Researcher: The target is an RNA 2',3'-cyclic phosphodiesterase from Caulobacterales, or possibly one domain of it. The site combines strands near its C-terminus with neighbouring loops and helices.

The target sequence is: MLRLFTAIAIPPEIGEGLLSRQHGIEGARWRPLEAFHITLRFIGDVAENVADDLDEALMQIDAPAFDLTLAGVGHFGEGADIHAVWAGVEDSAPLRRLQKANESAARAAELKPETRIYTPHVTLAYLKRAAVPEVGAWIQAHNLLKSPSFPVDRFGLYSSWQTSAGSVYRLEREYLLRG

The starting minibinder, 74 residues long, is: MLRLREATPEQERRIEAFLERNPQYASFRAFRALRRAAGRRAQLLDHRRRYMVVLMSETGVGLGFRIDKAELDR

Predicted structure:
């Protein structure tokens, strides 16, 4: 079984601009540079034959390259259930189209449809029982975040693995967008 | 439990050459170059006929890719 997702990797130089913001919430599990990504489609655990079908469908995606800008910050969850803080993504029609193409590829591989509204983001921390005032202060301090524009010319299929040193996102394949 | 060990200097050289030949790993190559400039060595996870080359952070989250052992060992 492979635990899969598709994502756009954040260039290291863009990710470095996020590192300075990763403080001010007690107990936060701040993500390292290597973990920064914008998820396109969470897949979950699948057999290798399903992963092969998904790979085949993803290779058929024919979408243009585009630029993105990270903008603003936010959180998931409410009150005692706040469980993540993230950097947001400036509205992007090409990104929404690429996400829909990833959804279509998943359905072609016979995966269940995702029905939730797509909210593009880069997770900066996972939270467990974080103090609501600290999260609020953090959001206020960083709400004007705006990254340099960066090109998106590809996306990847990743699997998740547990090792003796921690978790690893393994790049299985990259898919090029039209230049 | 999957166990990691540091790549040897020879394996490091071969990883570099492999990534230069294989643009399909461009995202991994970008992080590898950054970590290498900072003096960090890649780690390997041994699994059957392949290694997973891993860039592990200090916080226990890493990025990796698979490579055939024949690419790194002779």
């Amino acid at each position: 079984m492979l635990r899969l997702f598709t994502a756009i990797a954040i260039p290291p130089e863009i990710g470095e601009g996020l590192l300075s913001r990763q403080h001010g919430i007690e107990g936060a599990r701040w993500r390292p540079l290597e973990a920064f990504h914008i998820t396109l489609r969470f897949i979950g655990d699948v057999a290798e034959n399903v992963a092969d079908d998904l790979d085949e469908a993803l290779m058929q995606i024919d979408a243009p390259a585009f630029d993105l800008t990270l903008a603003g910050v936010g959180h998931f969850g409410e009150g005692a259930d706040i469980h993540a803080v993230w950097a947001g993504v400036e509205d992007s029609a090409p990104l929404r189209r690429l996400q829909k193409a990833n959804e279509s590829a998943a359905r072609a591989a016979e995966l269940k449809p995702e029905t939730r509204i797509y909210t593009p983001h880069v997770t900066l921390a996972y939270l467990k029982r974080a103090a609501v005032p600290e999260v609020g202060a953090w959001i206020q301090a960083h709400n004007l975040l705006k990254s340099p524009s960066f090109p998106v010319d590809r996306f990847g299929l990743y699997s998740s693995w547990q090792t003796s040193a921690g978790s690893v996102y393994r790049l299985e394949r990259e898919y090029l967008l039209r230049g | 439990m999957l166990r990691l060990r540091e790549a040897t200097p020879e394996q490091e050289r071969r990883i570099e050459a492999f990534l230069e030949r294989n643009p399909q790993y461009a995202s991994f190559r970008a992080f590898r170059a950054l970590r290498r400039a900072a003096g960090r060595r890649a780690q390997l996870l041994d699994h059957r006929r392949r290694y997973m080359v891993v860039l592990m952070s200090e916080t226990g989250v890493g990025l990796g890719f698979r490579i055939d052992k024949a690419e790194l060992d002779r």

How do they meet?

Modeller: All structures and outcomes here are computed predictions, plausible but unconfirmed by measurement. The binder's third strand pairs with a target strand, its Gly60, Gly62 and Gly64 making backbone hydrogen bonds along target Ser167, Tyr169 and Leu171. Its second helix meets target Pro12, Leu33, Glu34 and Glu174, while its N-terminal loop lies by target Thr163 and Ser164. Each mutant is compared with the parent, the best design so far.

Researcher: What happens with R3L in the binder's N-terminal loop, plus L63I and R66Y in its third strand?

Modeller: The predicted effect is negative, so the parent stays. Position 3 only grazes target Ser164 either way. Ile63 keeps leucine's contact with target Glu34 but loses Tyr158. Tyr66 replaces a like-charge encounter with target Arg170 by a hydrogen bond, which looks favorable, but this mutant cannot separate the three changes.

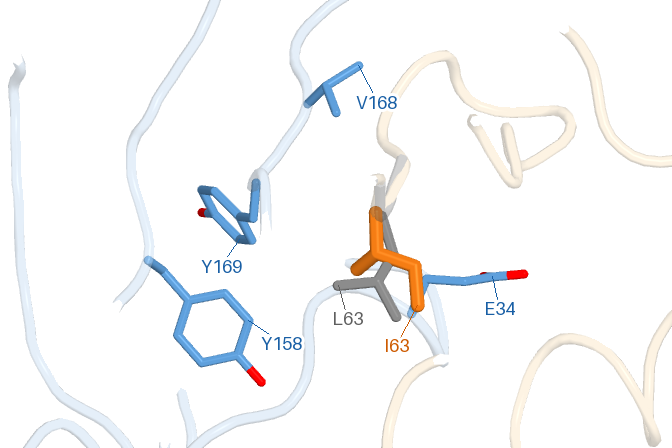
L63I, with the old side chain in gray, the new in orange, and target Glu34, Tyr158, Val168 and Tyr169 in blue. In every panel, a dashed line is a polar contact in that particular model; the description keeps to bonds found in a majority of the models.

Researcher: And L2I, M56L and L63I together?

Modeller: They bring a large predicted loss. Binder Leu2 rests on target Thr163 and hydrogen-bonds through its backbone to Ser164, whereas Ile2 merely brushes Ser164. In the second strand, Leu56 loses methionine's close fit against target Ala165 and Gly166. Ile63 again gives up target Tyr158. Loosening several places at once may explain the size.

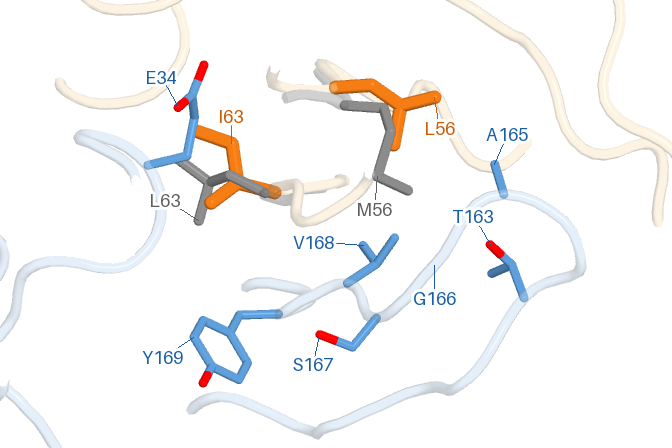
M56L and L63I beside target Glu34, Ala165, Gly166 and Val168.

Researcher: What about S27T, in the second helix?

Modeller: That is a predicted gain, and this mutant becomes the parent. Threonine keeps serine's side-chain hydrogen bond to target Glu174, although the backbone bond drops out. Its extra methyl may help orient the hydroxyl, but the contacts alone do not explain the gain.

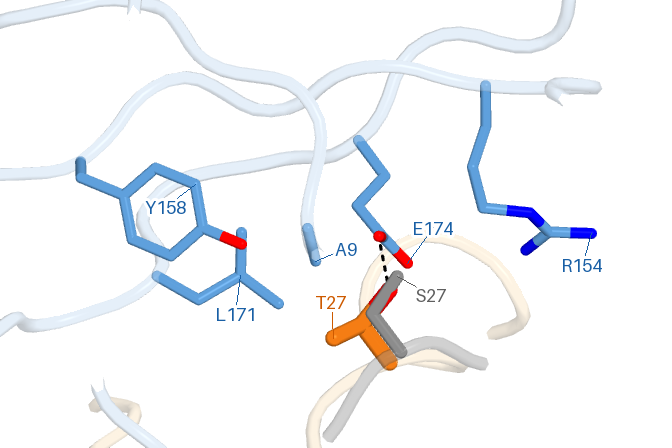
S27T among target Ala9, Arg154, Tyr158, Leu171 and Glu174.

Researcher: How does L63I fare by itself?

Modeller: Its predicted effect is negative, and Leu63 remains. Isoleucine still meets target Glu34 but not Tyr158, and binder Ala26 loses its backbone hydrogen bond to target Glu174. Isoleucine branches closer to the backbone than leucine, so shape probably matters here beyond hydrophobicity.

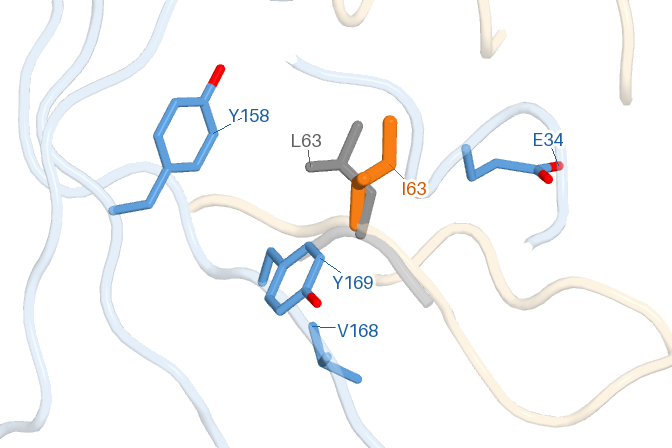
L63I with target Glu34, Tyr158, Val168 and Tyr169.

Researcher: Back in the second helix, what does T27N do?

Modeller: It gives a predicted loss. Asn27 drops threonine's hydrogen bond to target Glu174 and only skims target Ala9 through Pro12. Binder Phe28 and Val61 gain packing, but Ala26 loses its bond to target Glu174 and Leu45 leaves target Thr163. A short hydroxyl side chain, as in serine or threonine, seems to suit that carboxylate better than an amide.

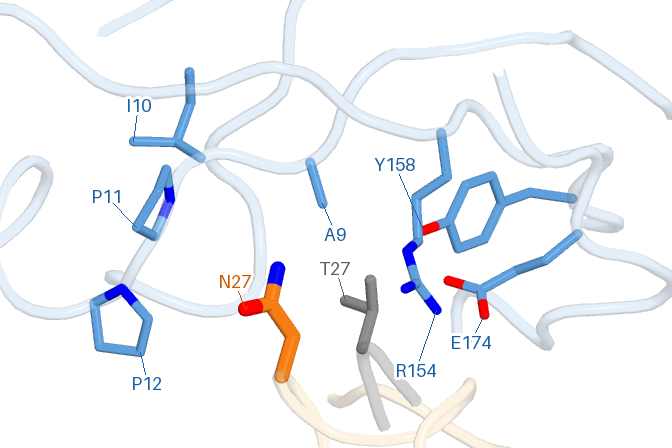
T27N near target Ala9, Ile10, Pro11, Pro12 and Glu174.

Researcher: And F31K, a turn further along?

Modeller: The predicted effect is strongly negative. Binder Phe31 lies against target Pro12, Leu33 and Glu34. Lysine trades that packing for a hydrogen bond to the Leu33 backbone, and a new contact between binder Leu63 and target Tyr169 does not compensate. A flexible, charged chain probably covers this patch less well than a ring.

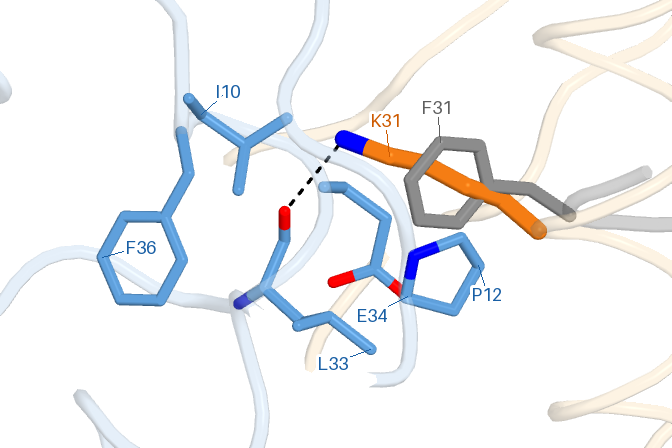
F31K with target Pro12, Leu33, Glu34 and Phe36.

Researcher: What comes of L45N, in the first strand?

Modeller: A large predicted loss. In the parent, Leu45 sits against target Thr163. The mutant cannot be placed reliably on the target, so its contacts are unknown. A polar amide in place of leucine might disturb that packing or the binder's own fold.

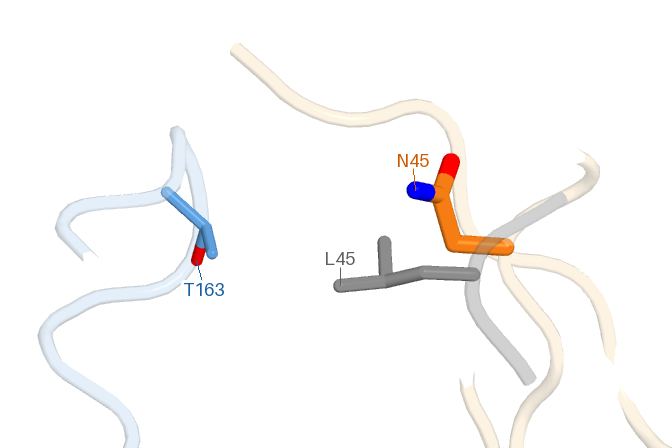
L45N laid onto the parent's pose, beside target Thr163.

Researcher: How about R35Q, in the second helix?

Modeller: The predicted effect is about neutral, so Arg35 stays. Its salt bridge with target Glu34 becomes a hydrogen bond from glutamine. The binder's N-terminal contacts also shift, and its Ala26 loses the bond to target Glu174. A neutral polar partner for Glu34 appears sufficient.

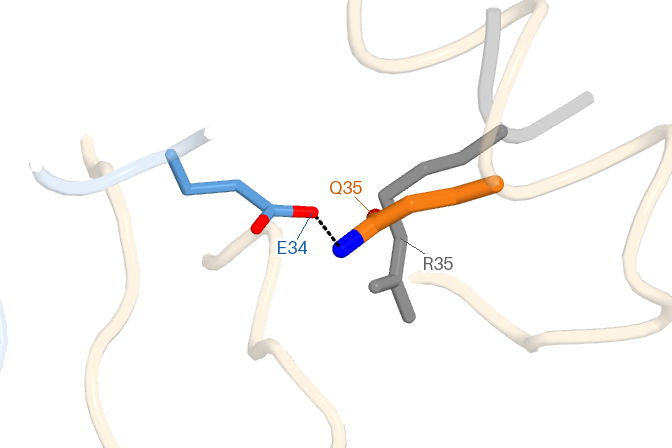
R35Q next to target Glu34.

Researcher: What if L4F, M52Y and L63H come together?

Modeller: The predicted loss is large, and no dependable arrangement of the complex emerges. In the parent, loop residue Leu4 touches target Ala165, second-strand Met52 lies against target Trp161 and Arg170, and Leu63 meets target Glu34 and Tyr158. Rigid rings may fit poorly where these non-aromatic chains sit, but no single change can be blamed.

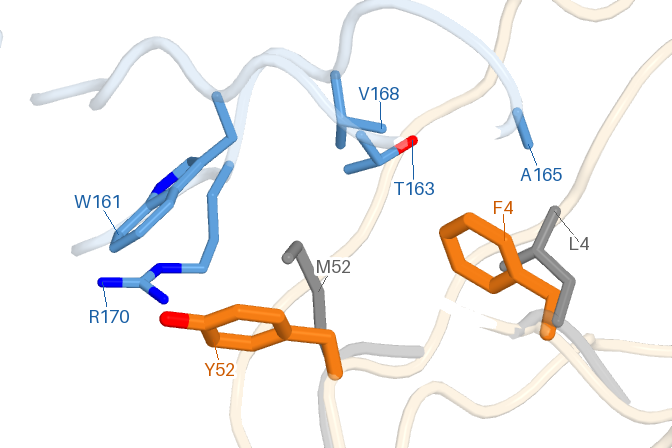
M52Y and L4F overlaid on the parent's pose, with target Trp161, Ala165, Val168 and Arg170.

Researcher: And the combination of M1H, M56L and G64Q?

Modeller: Its predicted effect is strongly negative, with the binder's position too uncertain to read contacts. The parent's Met1 touches target Ser164, its Met56 touches target Ala165, and its Gly64 pairs with the backbone of target Tyr169 and Leu171. A side chain at 64 could crowd that pairing, though this is not isolated, and M56L also appears in an earlier large loss.

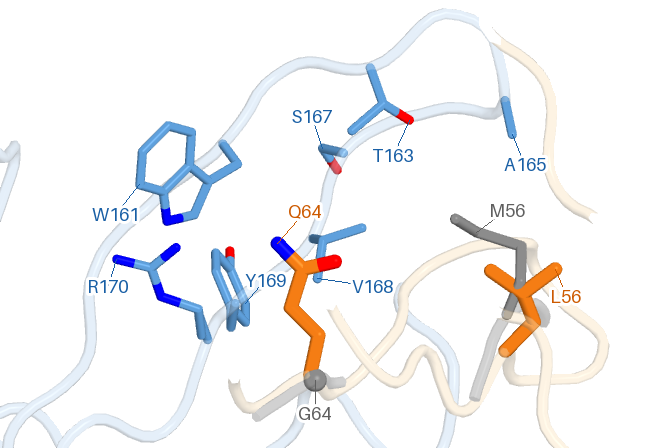
G64Q and M56L placed on the parent's pose, with target Ala165, Val168, Tyr169 and Arg170.

Researcher: What does G60T do in the third strand?

Modeller: It produces a predicted loss. Threonine keeps glycine's backbone hydrogen bond with target Ser167, so the contacts offer no explanation. Perhaps the strand benefits from backbone angles that glycine adopts more easily.

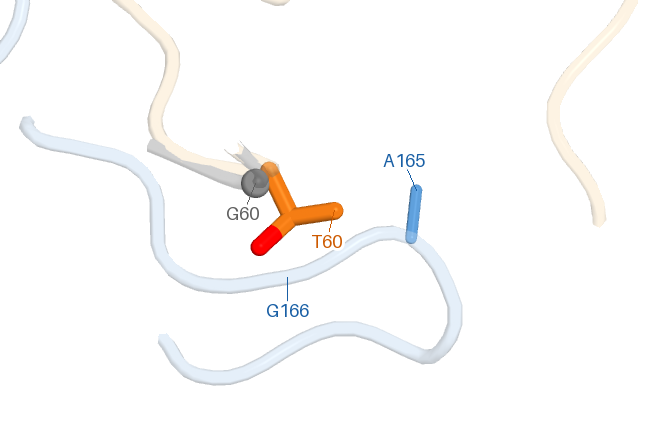
G60T beside target Ala165 and Gly166.

Researcher: And F65I, in the same strand?

Modeller: The predicted effect is positive, and Ile65 joins Thr27 in the parent. Both side chains make only glancing contact with target Arg170 and Leu171, so no new interaction accounts for it. Isoleucine favors strand conformations and may support the binder's own structure.

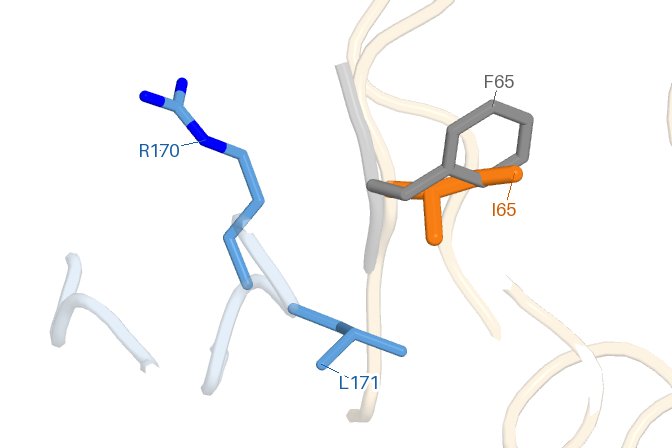
F65I near target Arg170 and Leu171.

Researcher: What about Y25F, in the loop before the second helix, with A30E and F31H within that helix?

Modeller: Together they give a predicted gain, and all three carry forward. Phe25, lacking tyrosine's hydroxyl, keeps target Leu171 and adds Glu172 and Arg173. Where Ala30 has no consistent contact, Glu30 leans on target Pro12, although near the like charge of target Glu13. His31 preserves the packing on target Pro12, Leu33 and Glu34, consistent with a ring suiting that patch. Binder Gln24 also gains target Arg173, and Thr27 gains target Ala9. Broader packing is a plausible reason, but the credit belongs to the set.

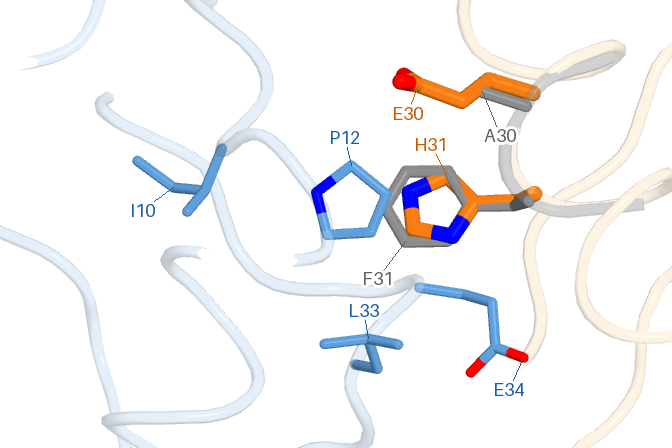
F31H and A30E with target Ile10, Pro12, Leu33 and Glu34.

Researcher: How does the N-terminal loop respond to L4P?

Modeller: The prediction is essentially unchanged, and Leu4 is retained. Proline rests on target Ala165 just as leucine does, and binder Leu45 picks up that residue too. The loop seems to tolerate a smaller, more rigid nonpolar residue.

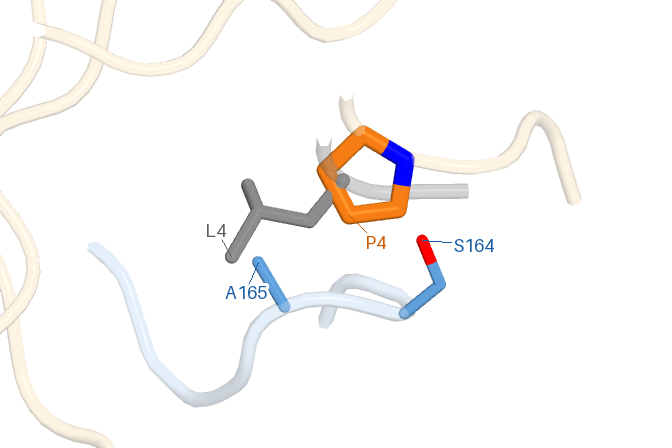
L4P beside target Ser164 and Ala165.

Researcher: Returning to the third strand, what about I65E?

Modeller: A large loss is predicted. Glu65 forms a salt bridge with target Arg170, which isoleucine hardly reaches, and binder Leu2 rearranges to gain contacts along target Gln162 to Ser164. However, binder Gln24 loses its packing on target Arg173 and its backbone bond with Glu174. Since phenylalanine and isoleucine both do better, position 65 may need to be hydrophobic to hold the binder's shape, whatever a new charge pair offers.

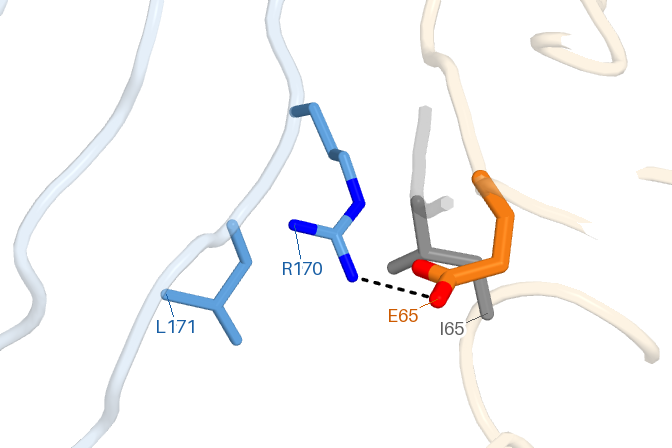
I65E with target Arg170 and Leu171.

Researcher: And A42P, in the loop before the first strand?

Modeller: The predicted effect is strongly negative. Neither residue makes lasting contact with the target. Elsewhere, binder Leu2 gains a backbone bond with target Ser164, but Gln24 and Phe25 come away from target Arg173, and Phe25 from target Glu172. Proline's constrained backbone may reshape the loop and shift the interface from a distance.

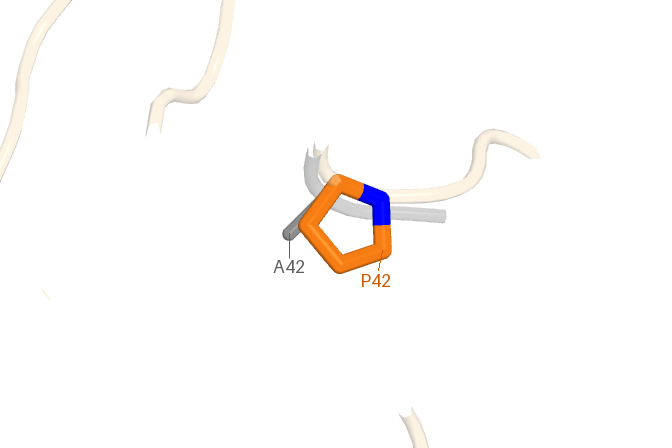
A42P, with no target residue near enough to draw.

Researcher: What does T59S do, just before the third strand?

Modeller: It is about neutral in the prediction, so the parent stands. Either residue only brushes target Trp30 and Pro32, suggesting that threonine's methyl contributes little here.

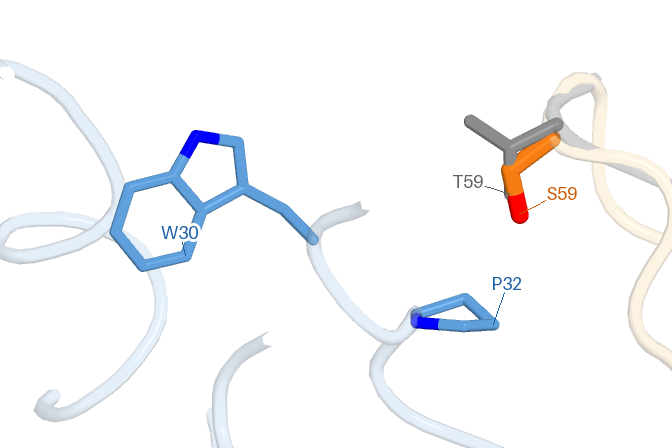
T59S near target Trp30 and Pro32.

Researcher: Which design is best overall?

Modeller: The one carrying Y25F, S27T, A30E, F31H and F65I. It shows a large predicted gain over the start, with a confidently modelled interface.

Its sequence is: MLRLREATPEQERRIEAFLERNPQFATFREHRALRRAAGRRAQLLDHRRRYMVVLMSETGVGLGIRIDKAELDR

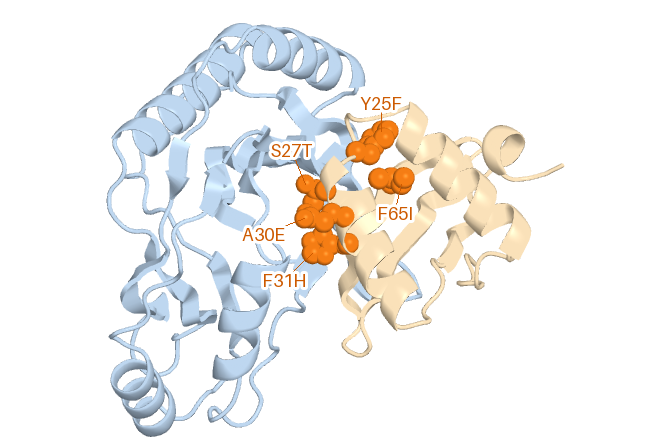
The whole final complex, with the target pale blue, the binder pale orange and side chains that differ from the start as orange spheres.

Researcher: What does this target want from a binder?

Modeller: The predictions favor a strand paired along target Ser167 to Leu171, with glycines at binder positions 60, 62 and 64, though only Gly60 is examined alone. Leucine is preferred to isoleucine at 63, and isoleucine to phenylalanine at 65. Nonpolar binder residues Leu45, Met52, Val54 and Met56 cover the adjoining target surface around Trp161, Thr163, Ala165 and Val168.

Around the binder's second helix, they favor threonine at 27 for target Glu174, a ring at 31 against target Pro12, Leu33 and Glu34, and arginine or glutamine at 35 facing that glutamate. Binder Phe25, favored as a set with Glu30 and His31, extends the packing along target Leu171 to Arg173.

They disfavor asparagine at binder positions 27 and 45, lysine at 31, proline at 42, threonine at 60 and glutamate at 65. Overall, preserving packing and backbone pairing is predicted to serve better than trading either for a new hydrogen bond or salt bridge.